Designing a minibinder for ribosomal protein uL18

The starting design is a 70-residue minibinder that rests two helices against the strands and loops of large ribosomal subunit protein uL18.

Target: MAAKRLTGRLRRKRRVRQKVQGTEGRPRLTVYRSLNHIYAQVINDRTGQTLAAASTLSKELQGKLKATGNSGAAQAVGELVAQKALERGIKKVVFDRNGFLYHGRIKKLAEAARQKGLEF

Starting binder: QEEEDENLSPEARERRNRRILRELRRELRNAKEPENREVISDWFRNMARERGPELVRAVERVIEEERRLQ

Here is the predicted structure of the unmutated complex.
């Protein structure tokens, strides 16, 4: 069920933000930044299947981060999601910043994923 | 990393699951946009599938409960 009512700002955010769709050969790398955590997923939009996922809640990162909401955490999440995607043979993705501006933690995550070997 | 999931005792598994569900509720309640709640939900669903059907059911229950409170 769609949301019953959206504010003008919320509606503009959805409309202005391009809906990024992965193609068959390039799944979508999407991100989300909450107050406490950073999430990344690589999704096959045709099937709805998550092909790789990482976050500051991932067991691989527990005990390795001083804080979960800073640039270092974003870098770690970017490296981890890229590693998982590459292990599945996924090299090319379409980056979906999910309405966040391309700076700060979002930029750091994306740069780390690229340095690890993802193309986008 | 604390413990391997596959080797957890039943009691440790229950503690882990309670912590995961608590965090899921917190994240869903703090997210303002439906799209952001869906990203959170998908992440937790994927993680739960790798841990077993018991956690999958619990995660789905929490997601539905939080959706209905909207």
């Amino acid at each position: 069920m769609a949301a019953k009512r959206l504010t003008g700002r919320l509606r503009r955010k959805r409309r202005v933000r391009q809906k990024v769709q992965g193609t068959e050969g390039r799944p979508r790398l999407t991100v989300y930044r909450s107050l406490n955590h950073i999430y990344a997923q690589v999704i096959n939009d045709r099937t709805g299947q998550t092909l790789a996922a990482a976050s500051t809640l991932s067991k691989e990162l527990q005990g390795k981060l001083k804080a979960t909401g800073n640039s270092g955490a974003a870098q770690a999440v970017g490296e981890l999601v890229a590693q998982k995607a590459l292990e599945r043979g996924i090299k090319k993705v379409v980056f979906d910043r999910n309405g966040f501006l391309y700076h700060g933690r979002i930029k750091k995550l994306a740069e780390a994923a690229r340095q690890k070997g993802l193309e986008f | 990393q604390e413990e391997e999931d596959e080797n957890l005792s039943p009691e440790a598994r229950e503690r882990r699951n309670r912590r995961i569900l608590r965090e899921l509720r917190r994240e869903l309640r703090n997210a303002k946009e439906p799209e952001n709640r869906e990203v959170i939900s998908d992440w937790f669903r994927n993680m739960a599938r790798e841990r077993g059907p018991e956690l999958v059911r619990a995660v789905e229950r929490v997601i539905e409960e939080e959706r209905r409170l909207q």

From the binder's first helix, E23 hydrogen-bonds to target H37, and E27 to target S34 and Y39. From the second, N36, V39 and I40 gather around target Y32, while W43 spreads across a patch that includes target Y39, Q41 and L57. All structures and effects of substitutions described here are computed predictions, not measurements.

1. Problem: Is Q1A predicted to be a gain-of-affinity substitution? Solution: No, modelled affinity is essentially unchanged. The glutamine at the binder's N-terminus leans on target K59, and alanine meets neighbouring E60 instead. This loop contact seems interchangeable, and the starting design stays.

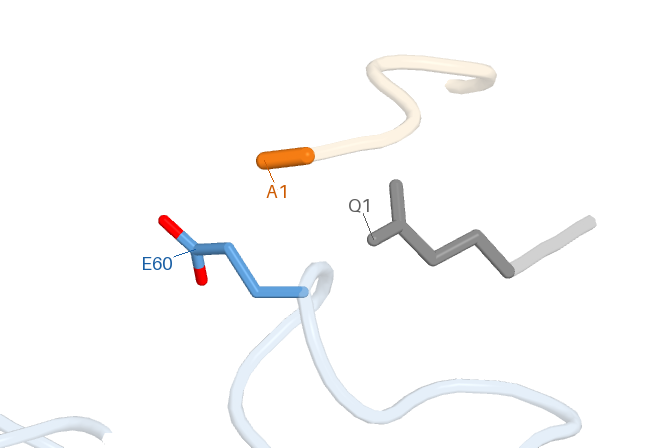
Binder Q1A near target E60, with the old binder overlaid on the new pose, the old side chain gray, the new one orange and the target residue blue. Only one of the repeated predictions is pictured each time, with dashes for its possible hydrogen bonds; the text follows the consensus of the predictions, so the two can differ.

2. Problem: Is the E33F variant expected to bind the target worse? Solution: No, about equally. Binder E33, in a loop, rests against target L10. Phenylalanine might seem a natural partner for leucine, but it finds no lasting contact and is not kept.

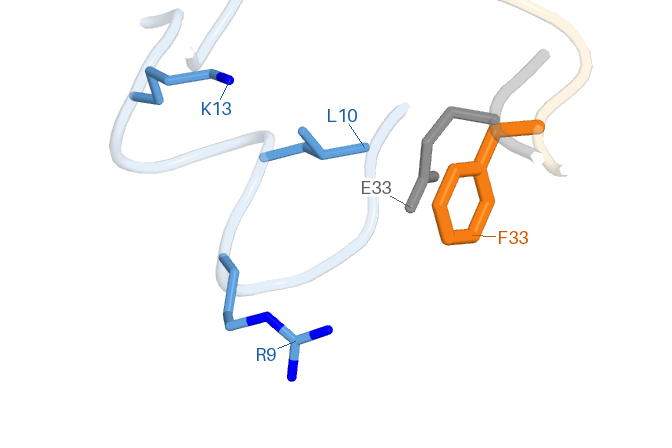
Binder E33F with target R9, L10 and K13.

3. Problem: How's predicted binding affected by E4Q? Solution: It isn't, really. Neither glutamate nor glutamine engages the target steadily from this spot in the binder's opening loop, so the charge appears to matter little. E4 stays.

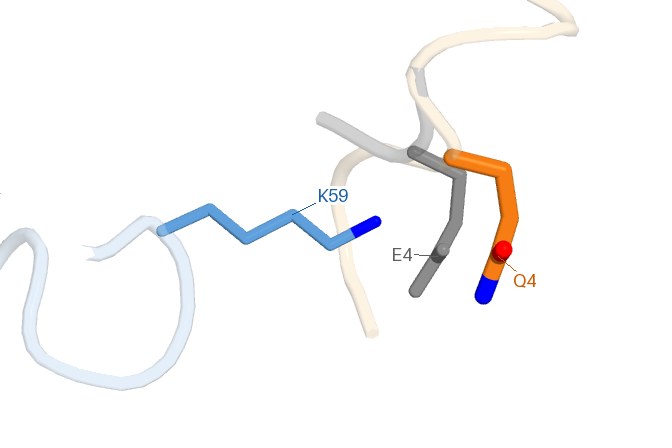
Binder E4Q with target K59.

4. Problem: Does R19A bring a gain in computed affinity? Solution: No, it stays about level. Binder R19, in the first helix, only grazes target Q62, so little is apparently lost when alanine falls out of reach. The starting design remains the best design so far.

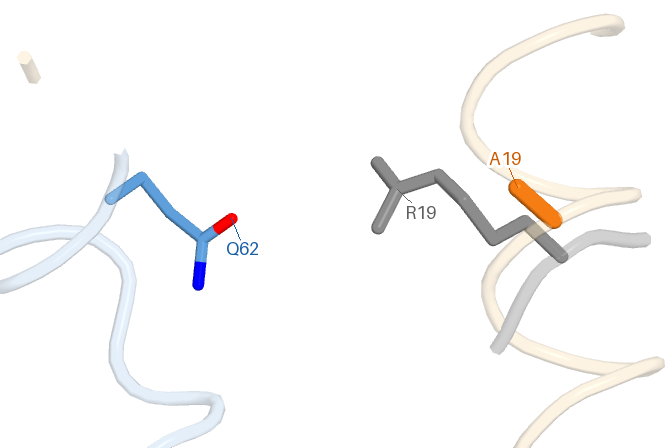
Binder R19A with target Q62.

5. Problem: Is the E27L variant predicted to bind worse? Solution: Yes, worse. Binder E27 hydrogen-bonds to target S34 and Y39 while lying against target H37 and Y39. With leucine, the binder cannot be placed reliably, plausibly because a hydrocarbon side chain cannot accept hydrogen bonds from those hydroxyls. E27 stays.

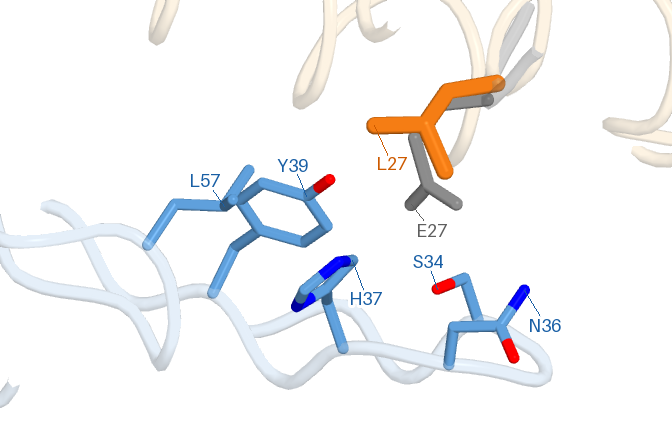
Binder E27L, overlaid on the earlier pose, with target S34, N36, H37, Y39 and L57.

6. Problem: How's modelled binding affected by D42F? Solution: Positively. In the second helix, aspartate brushes target Q41, and phenylalanine only skims target A53, but the whole pose shifts. Binder E35 gains a salt bridge to target R28, and binder V39 and I40 settle against target Y39, while some packing is lost, including binder V39 against target Y32. The benefit may come from this reseating more than from the ring's own contact. D42F is carried forward.

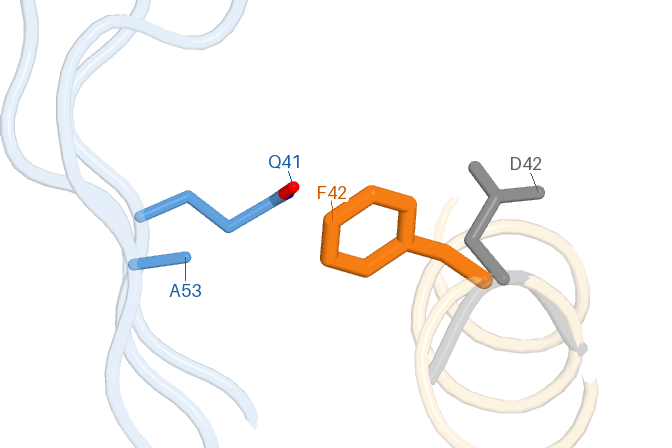
Binder D42F with target Q41 and A53, the old binder overlaid on the new pose.

7. Problem: Is E33Q expected to raise affinity? Solution: No, the prediction hardly moves. In the shifted pose, this binder loop position has no stable partner, whether charged or neutral. The D42F variant remains the best design so far.

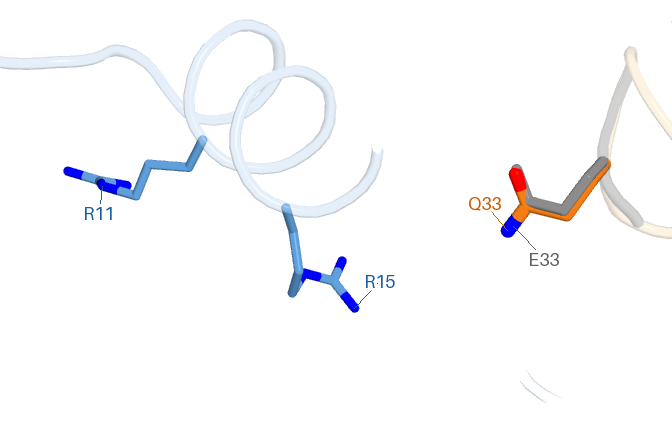
Binder E33Q with target R11 and R15.

8. Problem: Is the V39I variant modelled to bind worse? Solution: No, better. One carbon longer than valine, isoleucine keeps this second-helix position against target Y39 and also reaches target Q41. Binder F42 now sits properly against target A53 too, suggesting a snugger fit over the strands. V39I joins D42F in the best design so far.

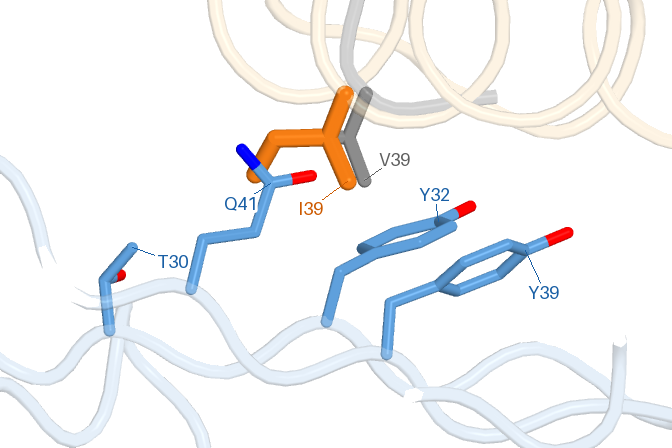
Binder V39I with target T30, Y32, Y39 and Q41.

9. Problem: How's predicted binding affected by E23H? Solution: Very negatively. Binder E23, in the first helix, lies against target loop residue H37 and hydrogen-bonds to it. Histidine makes only glancing contact there, and binder W43 also loses its hydrogen bond to target Q41. The ring probably cannot reproduce the carboxylate's charge and geometry, so E23 stays.

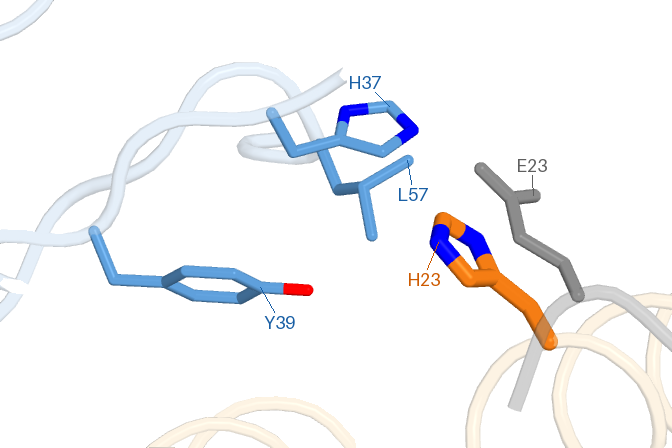
Binder E23H with target H37, Y39 and L57.

10. Problem: Is E27V a gain-of-affinity substitution in the model? Solution: No, it sharply reduces predicted affinity and is dropped. Short, nonpolar valine cannot replace glutamate's hydrogen bonds to target S34 and Y39, and no trustworthy binding arrangement emerges. As with leucine, the missing polar group is the likely cause.

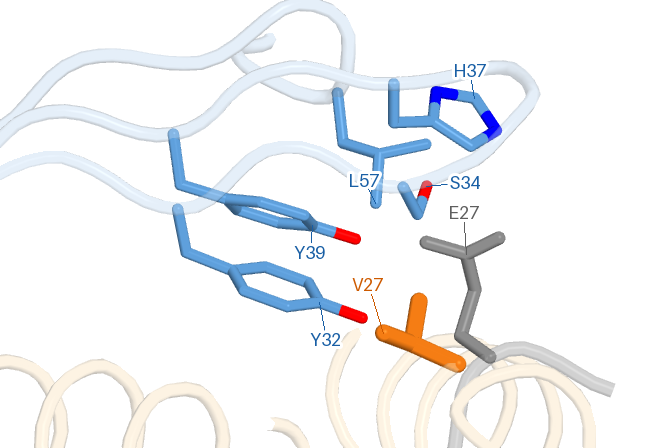
Binder E27V with target Y32, S34, H37, Y39 and L57.

11. Problem: Is the A31L variant expected to bind worse? Solution: Yes, far worse. Both side chains contact target Y32 from a binder loop. With leucine, binder E33 gains a salt bridge to target R9, but binder I39 comes away from target Y39. The extra bulk may disturb how the second helix sits. Alanine stays.

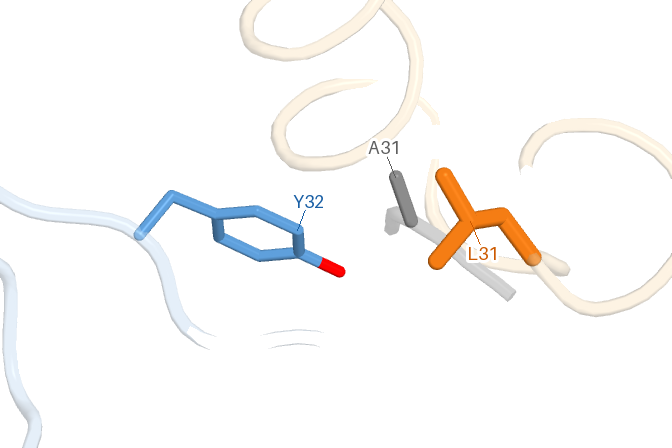
Binder A31L with target Y32.

12. Problem: How's computed binding affected by E23R? Solution: Negatively, by a wide margin. Arginine reverses the charge, loses the hydrogen bond to target H37, and only brushes that residue and target L57. Binder I39 picks up target Y32, while binder W43 loses its bond to target Q41. The target histidine seems to prefer an acidic partner, and the variant is set aside.

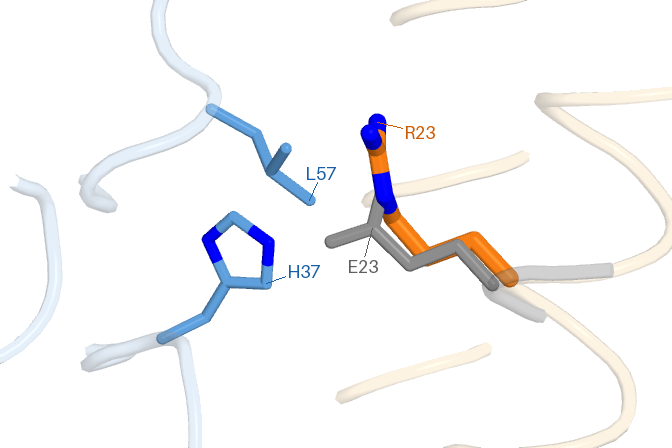
Binder E23R with target H37 and L57.

13. Problem: Does E23Q improve predicted affinity? Solution: No, it reduces it. Glutamine is about glutamate's size, yet it loses target H37 and merely grazes target L57. Again binder I39 gains target Y32, and binder W43 gives up its bond to target Q41. Such a close substitute falling short suggests that the charge itself matters. E23 is retained.

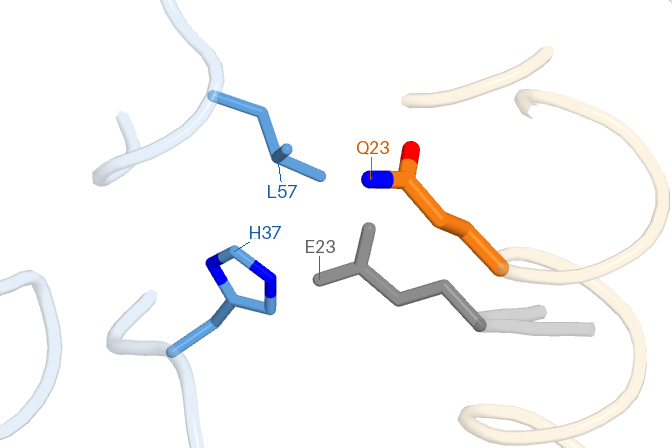
Binder E23Q with target H37 and L57.

14. Problem: Is the E2L variant predicted to bind worse? Solution: Yes, worse, so it is not kept. Neither residue holds on to the target from the binder's opening loop. The hydrogen bond from binder W43 to target Q41 disappears, but the contacts offer no clear explanation for the result.

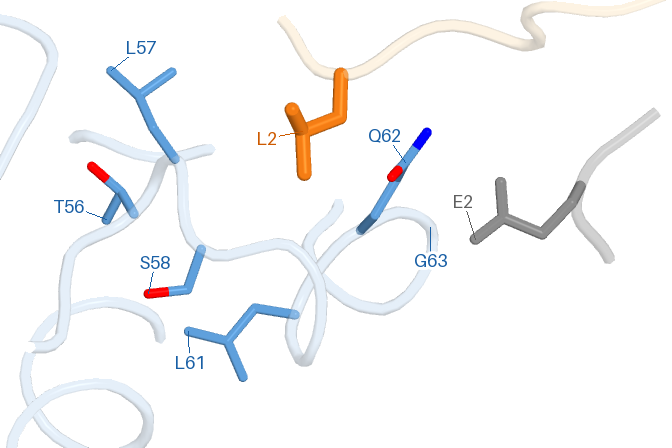
Binder E2L with target T56, L57, S58, L61, Q62 and G63, the old binder overlaid on the new pose.

15. Problem: How's modelled binding affected by E27L, now with D42F and V39I in place? Solution: Very negatively. Leucine again leaves the binder's position uncertain. The changes to the second helix apparently cannot make up for glutamate's hydrogen bonds to target S34 and Y39, and E27 stays.

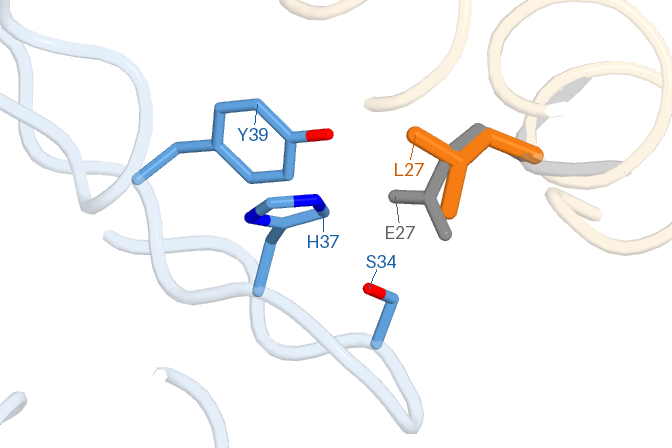
Binder E27L, overlaid on the earlier pose, with target S34, H37 and Y39.

16. Problem: Is binder N36E expected to be a gain-of-affinity substitution? Solution: No, predicted affinity falls steeply. This second-helix position still touches target Y32 but loses its hydrogen bond to target N98, and binder E35 loses its salt bridge to target R28. New contacts, including a hydrogen bond from binder R51 to target Q62, do not compensate. The site may need asparagine's shorter, neutral amide, which is retained.

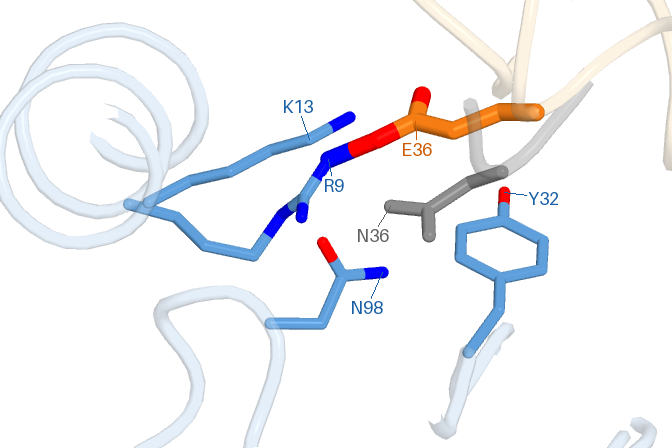
Binder N36E with target R9, K13, Y32 and N98.

17. Problem: Is the E35D variant computed to bind worse? Solution: Yes, worse. Binder E35, in the second helix, pairs with target strand residue R28 despite the nearby negative charges of target D45 and D96. Aspartate pairs with target R17 instead, and binder W43 loses its bond to target Q41. Since the charge is unchanged, reach is probably what matters. E35 stays.

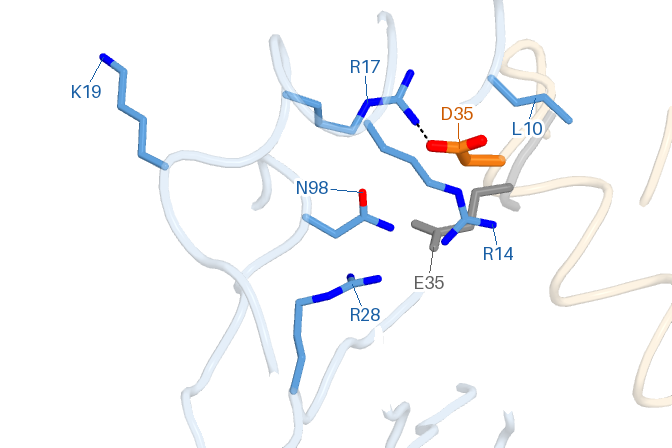
Binder E35D with target residues including R14, R17 and R28.

18. Problem: How's predicted binding affected by W43A? Solution: Very positively. From the second helix, tryptophan covers target Y39, A53, A54, S55, L57 and S58 and hydrogen-bonds to target Q41, whereas alanine touches only target Y39. Lost contacts do not explain the gain, though removing the bulky ring may let the helix sit more comfortably. The result also cautions against blaming earlier setbacks on the missing bond to target Q41. W43A is kept.

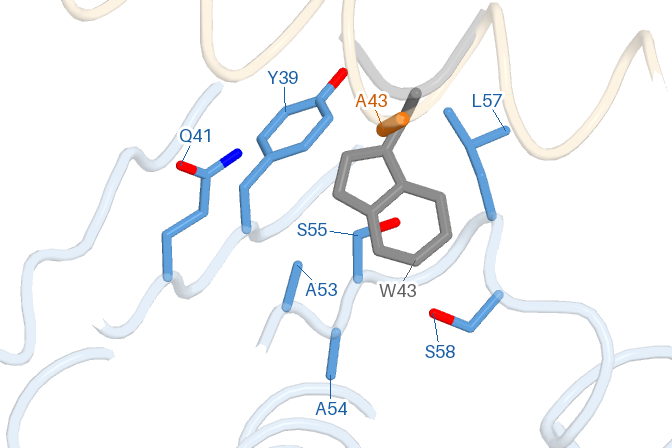
Binder W43A with target Y39, Q41, A53, A54, S55, L57 and S58.

The best design overall combines D42F, V39I and W43A. Its interface is modelled with confidence, and it is predicted to bind far better than the starting design.

Final binder: QEEEDENLSPEARERRNRRILRELRRELRNAKEPENREIISFAFRNMARERGPELVRAVERVIEEERRLQ

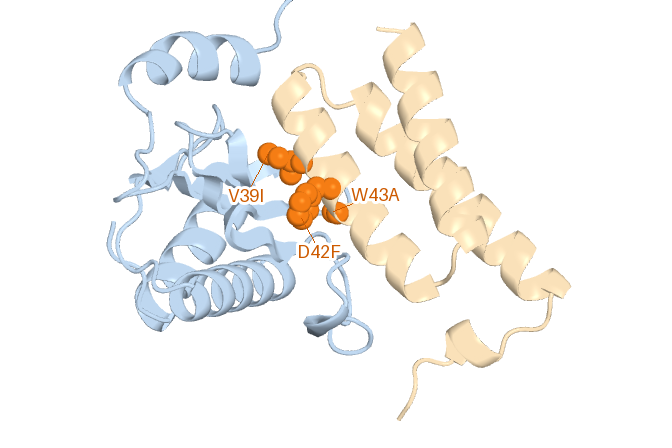
The whole final complex, with the target pale blue, the binder pale orange and the side chains that differ from the start as orange spheres.

So what does uL18 want from a binder? The predictions favor specific polar anchors. In the first helix, these are binder E23 for target H37, and binder E27 for target S34 and Y39. In the second, they are binder E35, long enough to reach target R28, and binder N36, whose amide bonds to target N98.

Around those anchors, the predictions favor carefully sized nonpolar side chains: binder I39 against target Y39 and Q41, binder F42 against target T50 and A53, and small alanines at binder positions 31 and 43, facing target Y32 and Y39 respectively. Binder I40 and F44 add packing, and binder E50 forms a salt bridge with target K59, though no variant tests these positions.

The predictions argue against replacing the anchors, even with close relatives, and against bulk at binder positions 31 and 43. Substitutions at binder positions 1, 4, 19 and 33 make little difference, although E2L shows that a residue with no lasting contact can still affect predicted binding.